Student: What chemical problem does this site on the Marinococcus tRNA(adenine(34)) deaminase pose?

Tutor: Its helices and strands mix arginines, lysines and glutamates with greasy side chains, so a binder has to cover nonpolar surface while accommodating charges of both signs. Every structure and outcome we discuss is computed, with no experimental measurement behind it.

Student: The target sequence is: MDPIHRTIQLAEQNVERGGRPFACVIMKGDKLVAESTNQAAQTDDPTAHAEILAIREACQKEQTEHLTDCTIYILASPCPMCLGAIYYCSPENVVYVVSREEYEPFYRDDRKYFELDNFYEEYCKPMDERRLPVQKHFLQAGVDVYKQWNQKHGTKYAT

The starting minibinder, our first reference, is: LKEELEKFGRDVLAFYRKESTNPSNVKWVEDLVENFFFAVERGDKLAIKQSLYSLEDLLDELAKDNPDNKKAQEGRDKYKKLIKELLEKLQ

A model of the two together, with the target as the first chain:
């Protein structure tokens, strides 16, 4: 079985069951580590994208945050949320089948503060220029949490 | 229910490991059942349901890709029925 075709099949079957047309397959060589479909509509969880669910399962199974020897297969180019999650697990490769331009005539998921064709631009904006209302409320106690970390672990970065 | 799910996984493995199947297809079954056992161990209802659907989808594909293999057809028919029963119990 080919991971690309498996990814397409999973998404196809999710649509047959009333779910959204997205799937993710995570491989380590010829080993299937994890796979998932989009479950957001089924669970009322806007973060339950196929990539997020598959990454969580793969990392729990492998007992690591780093999937450095894995290839992540996804049906469509990732949204900003999923791309961020992918960067955090540092995969060896990412393979996607269709671009946003190729699927957008048939599927859209526009939200209050972004649209499908501009959500990367929205994510890249400075905090005070976003459609998303964001406020800073500074307290020294907030900084002191990071001083506590530094005192326990030194100036070293978390790894 | 946990015992039923564990028995189901063992039965699927035993069935697909027997006899002249494509080693690549057996490996896919083994890997999916391993993920199913991991979901059952955690008690993660969503992951259990997804892994059952993943198995159902794989068994359909194996049967479709091997139309002359009677064991692949029998495995699909038998284990799809059991999967539907288990999914109903998980609702």
């Amino acid at each position: 079985m080919d991971p690309i075709h498996r990814t397409i099949q999973l998404a196809e079957q999710n649509v047959e069951r009333g779910g959204r047309p997205f799937a993710c397959v995570i491989m380590k060589g010829d080993k299937l580590v994890a796979e998932s479909t989009n479950q957001a509509a089924q669970t009322d969880d806007p973060t339950a994208h196929a990539e997020i669910l598959a990454i969580r399962e793969a990392c729990q199974k492998e007992q690591t945050e780093h999937l450095t020897d894995c290839t992540i297969y996804i049906l469509a180019s990732p949204c900003p949320m999923c791309l961020g999650a992918i960067y955090y697990c540092s995969p060896e490769n990412v393979v996607y089948v269709v671009s946003r331009e190729e699927y957008e005539p048939f599927y859209r998921d526009d939200r209050k503060y972004f649209e499908l064709d501009n959500f990367y631009e929205e994510y890249c904006k400075p905090m005070d220029e976003r459609r998303l209302p964001v406020q800073k409320h500074f307290l020294q106690a907030g900084v002191d949490v990071y001083k506590q970390w530094n005192q326990k672990h030194g100036t070293k970065y978390a790894t | 229910l946990k015992e039923e799910l564990e028995k189901f996984g063992r039965d699927v493995l035993a069935f697909y490991r027997k006899e002249s199947t494509n080693p690549s297809n057996v490996k896919w079954v083994e890997d999916l059942v391993e993920n199913f056992f991991f979901a059952v161990e955690r008690g993660d209802k969503l992951a259990i349901k997804q892994s059952l659907y993943s198995l159902e989808d794989l068994l359909d594909e194996l049967a479709k890709d091997n139309p002359d293999n009677k064991k692949a057809q029998e495995g699909r028919d038998k284990y799809k029925k059991l999967i539907k029963e288990l999914l109903e119990k998980l609702q």

Every edit is to the binder. In the first round, is Leu46 to Phe favourable for binding?

Tutor: Favourable, by prediction, so it becomes the reference. On the binder's third helix, Leu46 touches only the target's Thr43, while Phe also reaches Gln39 and Leu53. The broader ring probably covers more surface, although the binder's Gln50 gives up two hydrogen bonds.

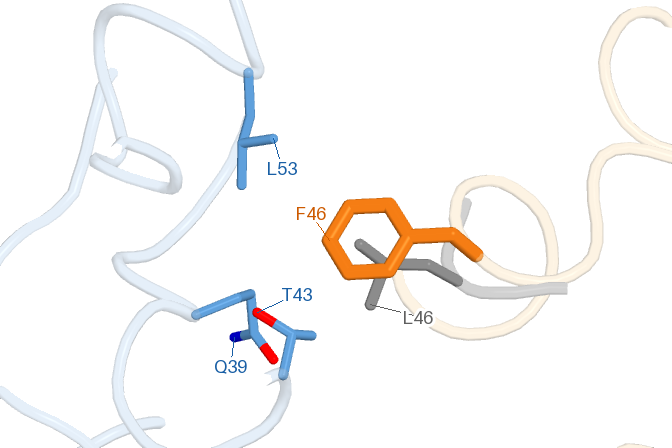
Leu46 to Phe near target Gln39, Thr43 and Leu53, with the old side chain gray, the new one orange and target residues blue. The close-ups each come from a single predicted structure, whose polar contacts are dashed; the discussion ignores those that don't recur across predictions.

Student: With Leu32 to Lys and Glu56 to Met, should we expect improvement?

Tutor: No, expect a steep decline, with no reliable placement of the binder. In the reference, Leu32 rests against the target's own Leu32 and Glu35, and Glu56 pairs with target Arg17. Adding charge at a greasy contact or removing that salt bridge could be responsible.

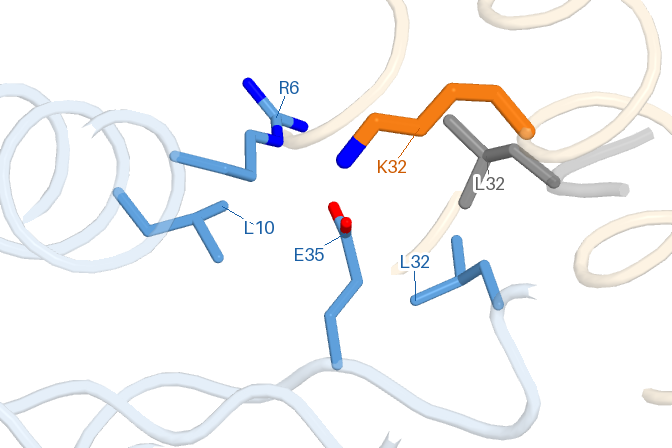
Leu32 to Lys, overlaid on the reference pose, near target Arg6, Leu10, Leu32 and Glu35.

Student: What happens with Asp11 to Glu, Asn25 to Asp and Ala47 to Arg?

Tutor: Predicted binding increases, and all three carry forward. Ala47 only grazes target Glu57, whereas Arg forms a salt bridge with it and hydrogen bonds to Ser36 and the Glu35 backbone. Binder position 25 keeps its bond to the target's Met1 backbone, and 11 stays out of steady contact. Arginine is the likeliest contributor, but it isn't isolated.

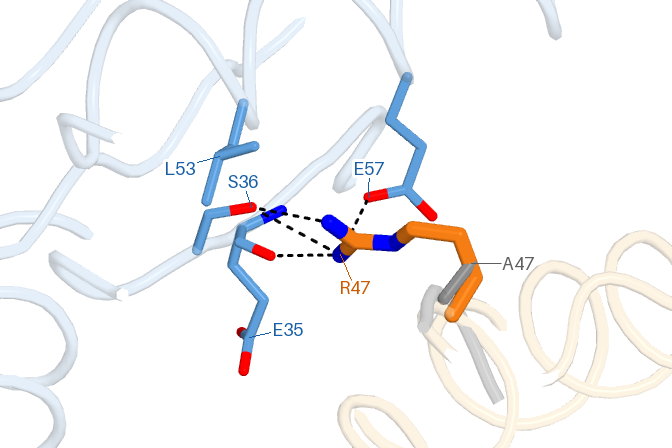
Ala47 to Arg near target Glu35, Ser36, Leu53 and Glu57.

Student: Would skipping Lys27 to Ala with Arg47 to Phe mean missing a better binder?

Tutor: No, predicted binding falls sharply. Phe47 still lies against target Glu57, but cannot supply arginine's salt bridge or hydrogen bonds. Lys27 only brushes target Asp30 and Lys31, so the loss at 47 seems the likelier cause.

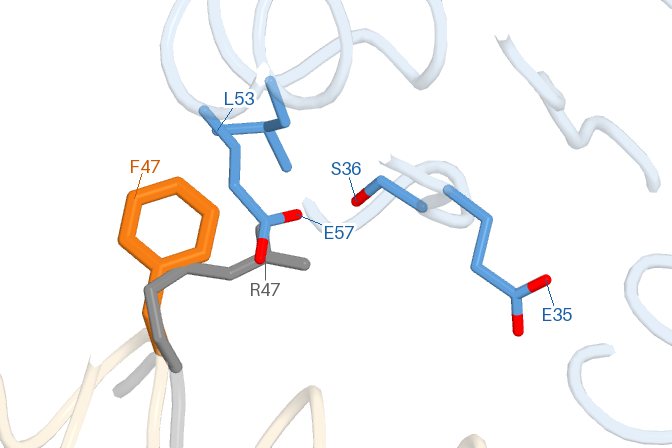
Arg47 to Phe near target Glu35, Ser36, Leu53 and Glu57.

Student: Does Tyr53 to Asn with Glu61 to Ile represent an improvement?

Tutor: No, a large predicted regression. Asn53 still meets target Arg17, though without a ring to lay against it. Ile61 touches target Met1 and Gln9 but loses glutamate's hydrogen bond to Gln9. This round cannot separate the two effects.

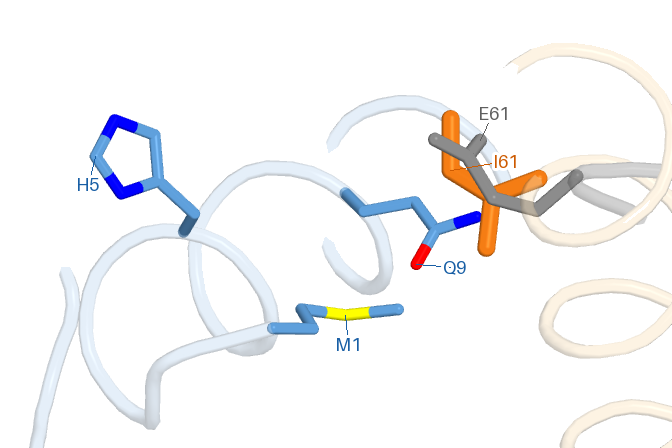
Glu61 to Ile near target Met1, His5 and Gln9.

Student: Are Arg10 to Glu and Val12 to Phe favourable together?

Tutor: Favourable in the model, and both join the reference. These first-helix positions make no steady target contact before or after, so contacts don't explain the gain. Changes in the binder's own packing or charge are possibilities.

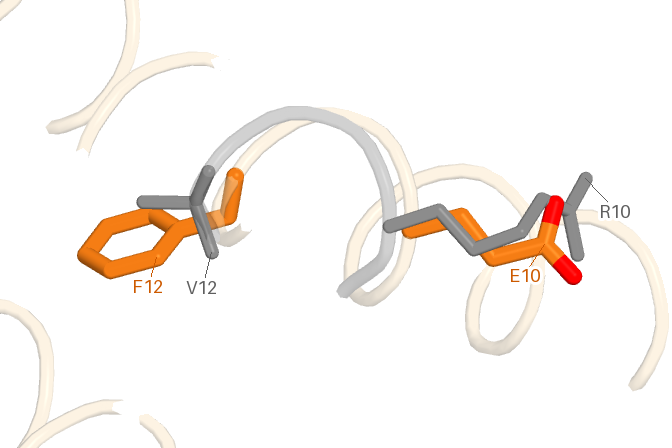
Arg10 to Glu and Val12 to Phe, with no target residue close enough to draw.

Student: Should we expect gains from Lys27 to Leu, Asp57 to Pro and Leu58 to Thr?

Tutor: No, expect a major decline. Asp57 forms salt bridges with target Arg6 and Arg17, while Pro merely rests on Gln9 and Gln13 and may distort the third helix. Leu27 and Thr58 offer little contact, making proline the main suspect.

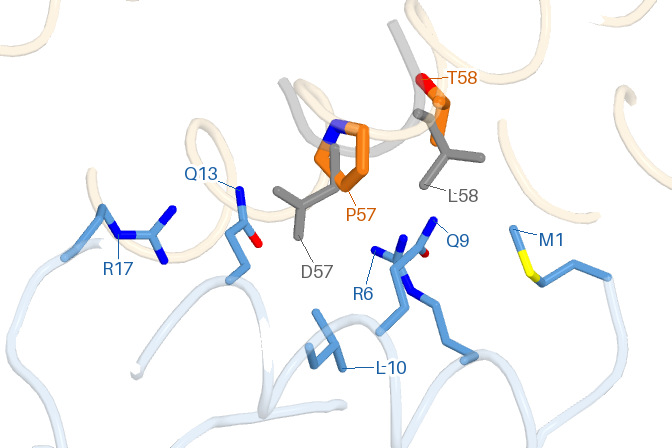
Asp57 to Pro and Leu58 to Thr near target Met1, Arg6, Gln9, Leu10, Gln13 and Arg17.

Student: Suppose we introduce Leu32 to Glu and Glu61 to Asp. What happens?

Tutor: Predicted binding decreases. Glu32 gains a salt bridge with target Arg6 but sits close to target Glu35, where repulsion may outweigh that gain. The shorter Asp61 keeps the bond to target Gln9 and loses touch with Met1, which may also matter.

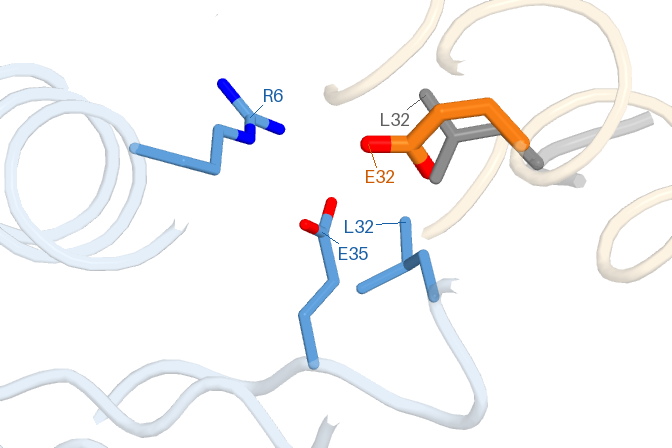
Leu32 to Glu near target Arg6, Leu32 and Glu35.

Student: If we pass over Gln50 to Asn with Glu56 to Pro, do we miss a better binder?

Tutor: No, it is expected to bind far worse. Gln50 lies against target Gln39 and hydrogen bonds to it, while Asn, one carbon shorter, scarcely reaches. Pro56 loses the salt bridge with target Arg17 and may also bend the helix.

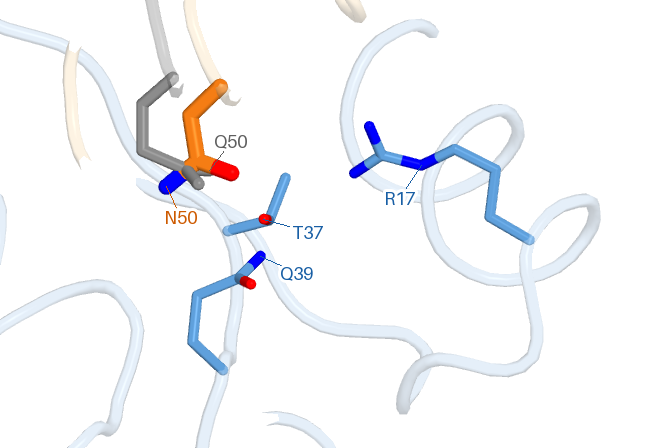
Gln50 to Asn near target Arg17, Thr37 and Gln39.

Student: Is the variant with Asp25 to Glu, Asp60 to Ala and Glu61 to Met an improvement?

Tutor: No, predicted binding is about the same, so the reference stays. Glu25 loses the bond to the target's Met1 backbone, and position 60 has no steady contact either way. Met61 touches target Met1 and Gln9 without glutamate's hydrogen bond. Both bonds seem dispensable here, unless the edits offset each other.

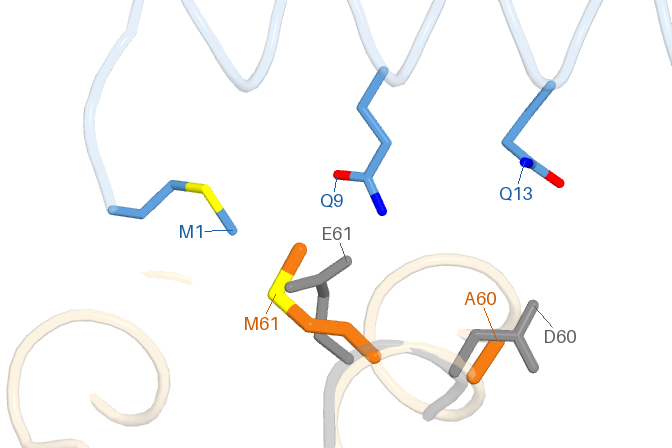
Glu61 to Met and Asp60 to Ala near target Met1, Gln9 and Gln13.

Student: Is Trp28 to Val favourable or unfavourable?

Tutor: Strongly unfavourable, by prediction. From the second helix, Trp28 nestles among target Met1, Asp2, Pro3, Arg6, Val25, Met27 and Leu32, and hydrogen bonds to Glu35. Valine only skims Met1 and Leu32. This lone edit suggests that the site needs the large ring, since a small greasy side chain leaves it mostly unfilled.

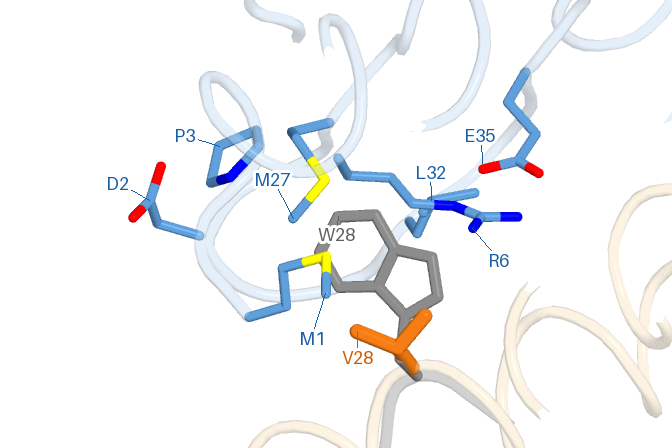
Trp28 to Val near target Met1, Asp2, Pro3, Arg6, Met27, Leu32 and Glu35.

Student: Should Leu58 to Phe improve the binder?

Tutor: No, expect a decline. Leu58 lightly touches target Met1 and Arg6, and Phe makes no steady contact. The binder's Trp28 also loses target Asp2 and Pro3, so the added bulk may disturb neighbouring packing.

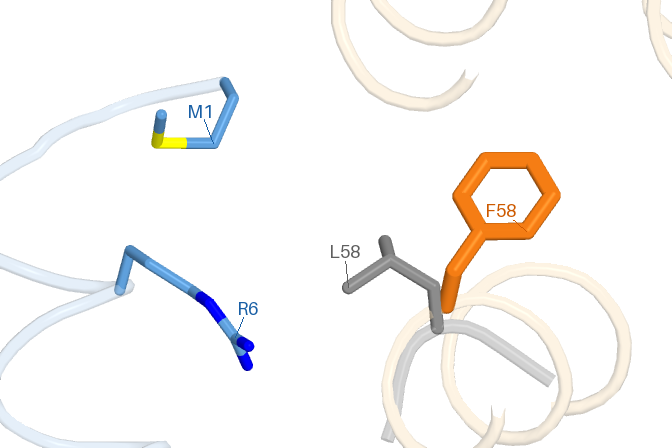
Leu58 to Phe near target Met1 and Arg6.

Student: What happens with Trp28 to Ile, Gln50 to Arg and Glu61 to Asp?

Tutor: Predicted binding drops steeply, and no dependable pose emerges, so the new contacts are unknown. Losing tryptophan could suffice, judging from valine, but the reference's bonds from Gln50 to target Gln39 and from Glu61 to target Gln9 are also at stake.

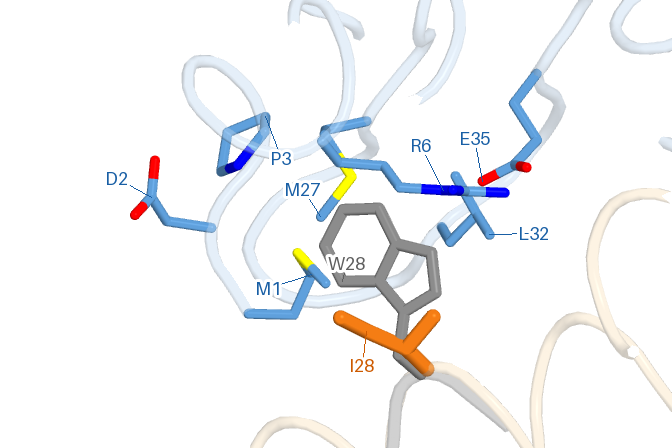
Trp28 to Ile, overlaid on the reference pose, near target Met1, Asp2, Pro3, Arg6, Met27, Leu32 and Glu35.

Student: Would omitting Ser54 to Gly, Leu58 to Asp and Glu61 to Tyr cost us a better binder?

Tutor: No, modelled binding is much weaker. Gly54 loses serine's hydrogen bond to target Glu35, and Tyr61 touches target Gln9 without bonding to it. Asp58 gains a salt bridge with target Arg6, but both glycine and aspartate may destabilize the helix.

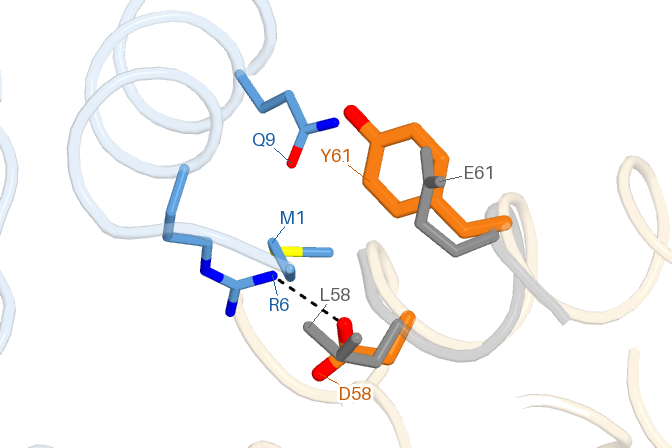
Glu61 to Tyr and Leu58 to Asp near target Met1, Arg6 and Gln9.

Student: Do Glu34 to Thr, Phe38 to Leu and Leu58 to Glu make an improvement?

Tutor: No, a large regression is predicted. Thr34 forfeits salt bridges with target Lys31 and Lys61, and Leu38 keeps contact with Lys61 but loses Gln60. Glu58 pairs with target Arg6, yet again that pairing fails to rescue the combination.

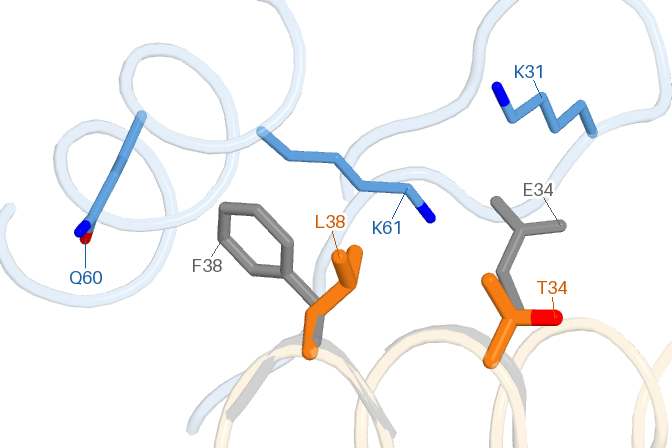
Phe38 to Leu and Glu34 to Thr near target Lys31, Gln60 and Lys61.

Student: Are Tyr53 to Met and Ser54 to Glu favourable?

Tutor: Very unfavourable, by prediction. Met53 still touches target Arg17, but Glu54 replaces a hydrogen bond to target Glu35 with a nearby like charge. The binder's Asp57 also loses its salt bridge with target Arg6. Repulsion is plausible, though the missing tyrosine ring may contribute.

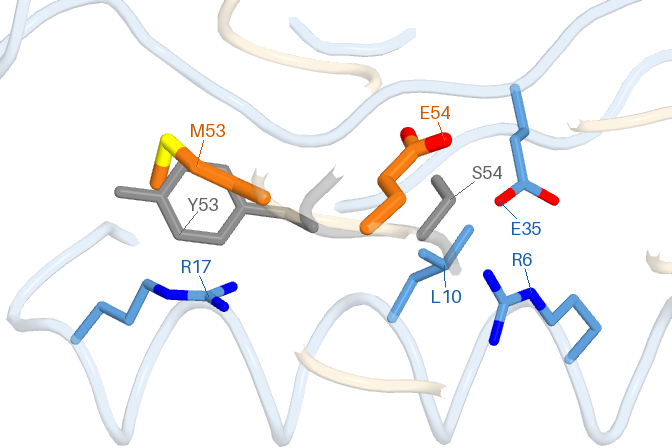
Ser54 to Glu and Tyr53 to Met near target Arg6, Leu10, Arg17 and Glu35.

Student: Which design is best overall?

Tutor: The reference from round six, predicted to bind far better than the start, with a confidently modelled interface. It carries Glu10, Glu11, Phe12, Asp25, Phe46 and Arg47: LKEELEKFGEEFLAFYRKESTNPSDVKWVEDLVENFFFAVERGDKFRIKQSLYSLEDLLDELAKDNPDNKKAQEGRDKYKKLIKELLEKLQ

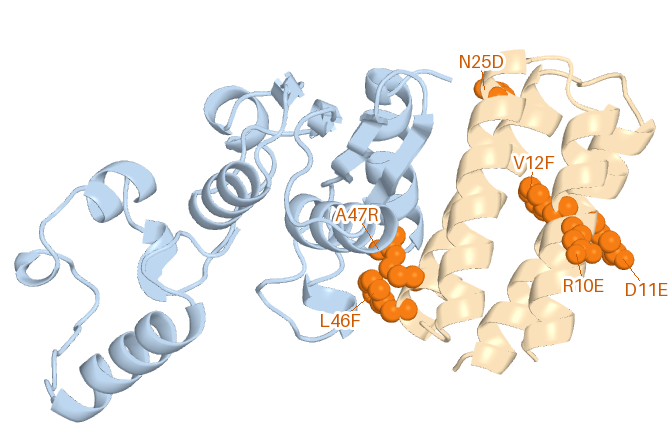
The final complex, with the target pale blue, the binder pale orange and side chains that differ from the start as orange spheres.

Student: So what does this target want from a binder?

Tutor: Single edits give the clearest evidence. The predictions favor tryptophan at binder position 28, filling the site around target Met27 and Leu32, phenylalanine at 46 against target Gln39 and Leu53, and leucine over phenylalanine at 58.

Combined edits suggest, less firmly, arginine at 47 for target Glu57, acids at 56 and 57 for the target's arginines, and glutamate at 34 for its lysines. They also favor keeping the binder's nonpolar Leu32, aromatic Phe38 and Tyr53, and hydrogen-bonding Gln50 and Ser54. Positions 25, 60 and 61 appear to allow some variation.

The predictions argue against shrinking Trp28, putting proline or glycine in the third helix, charging position 32, or placing acids beside target Glu35. An extra salt bridge to target Arg6 never accompanies a predicted gain when it comes from replacing a leucine.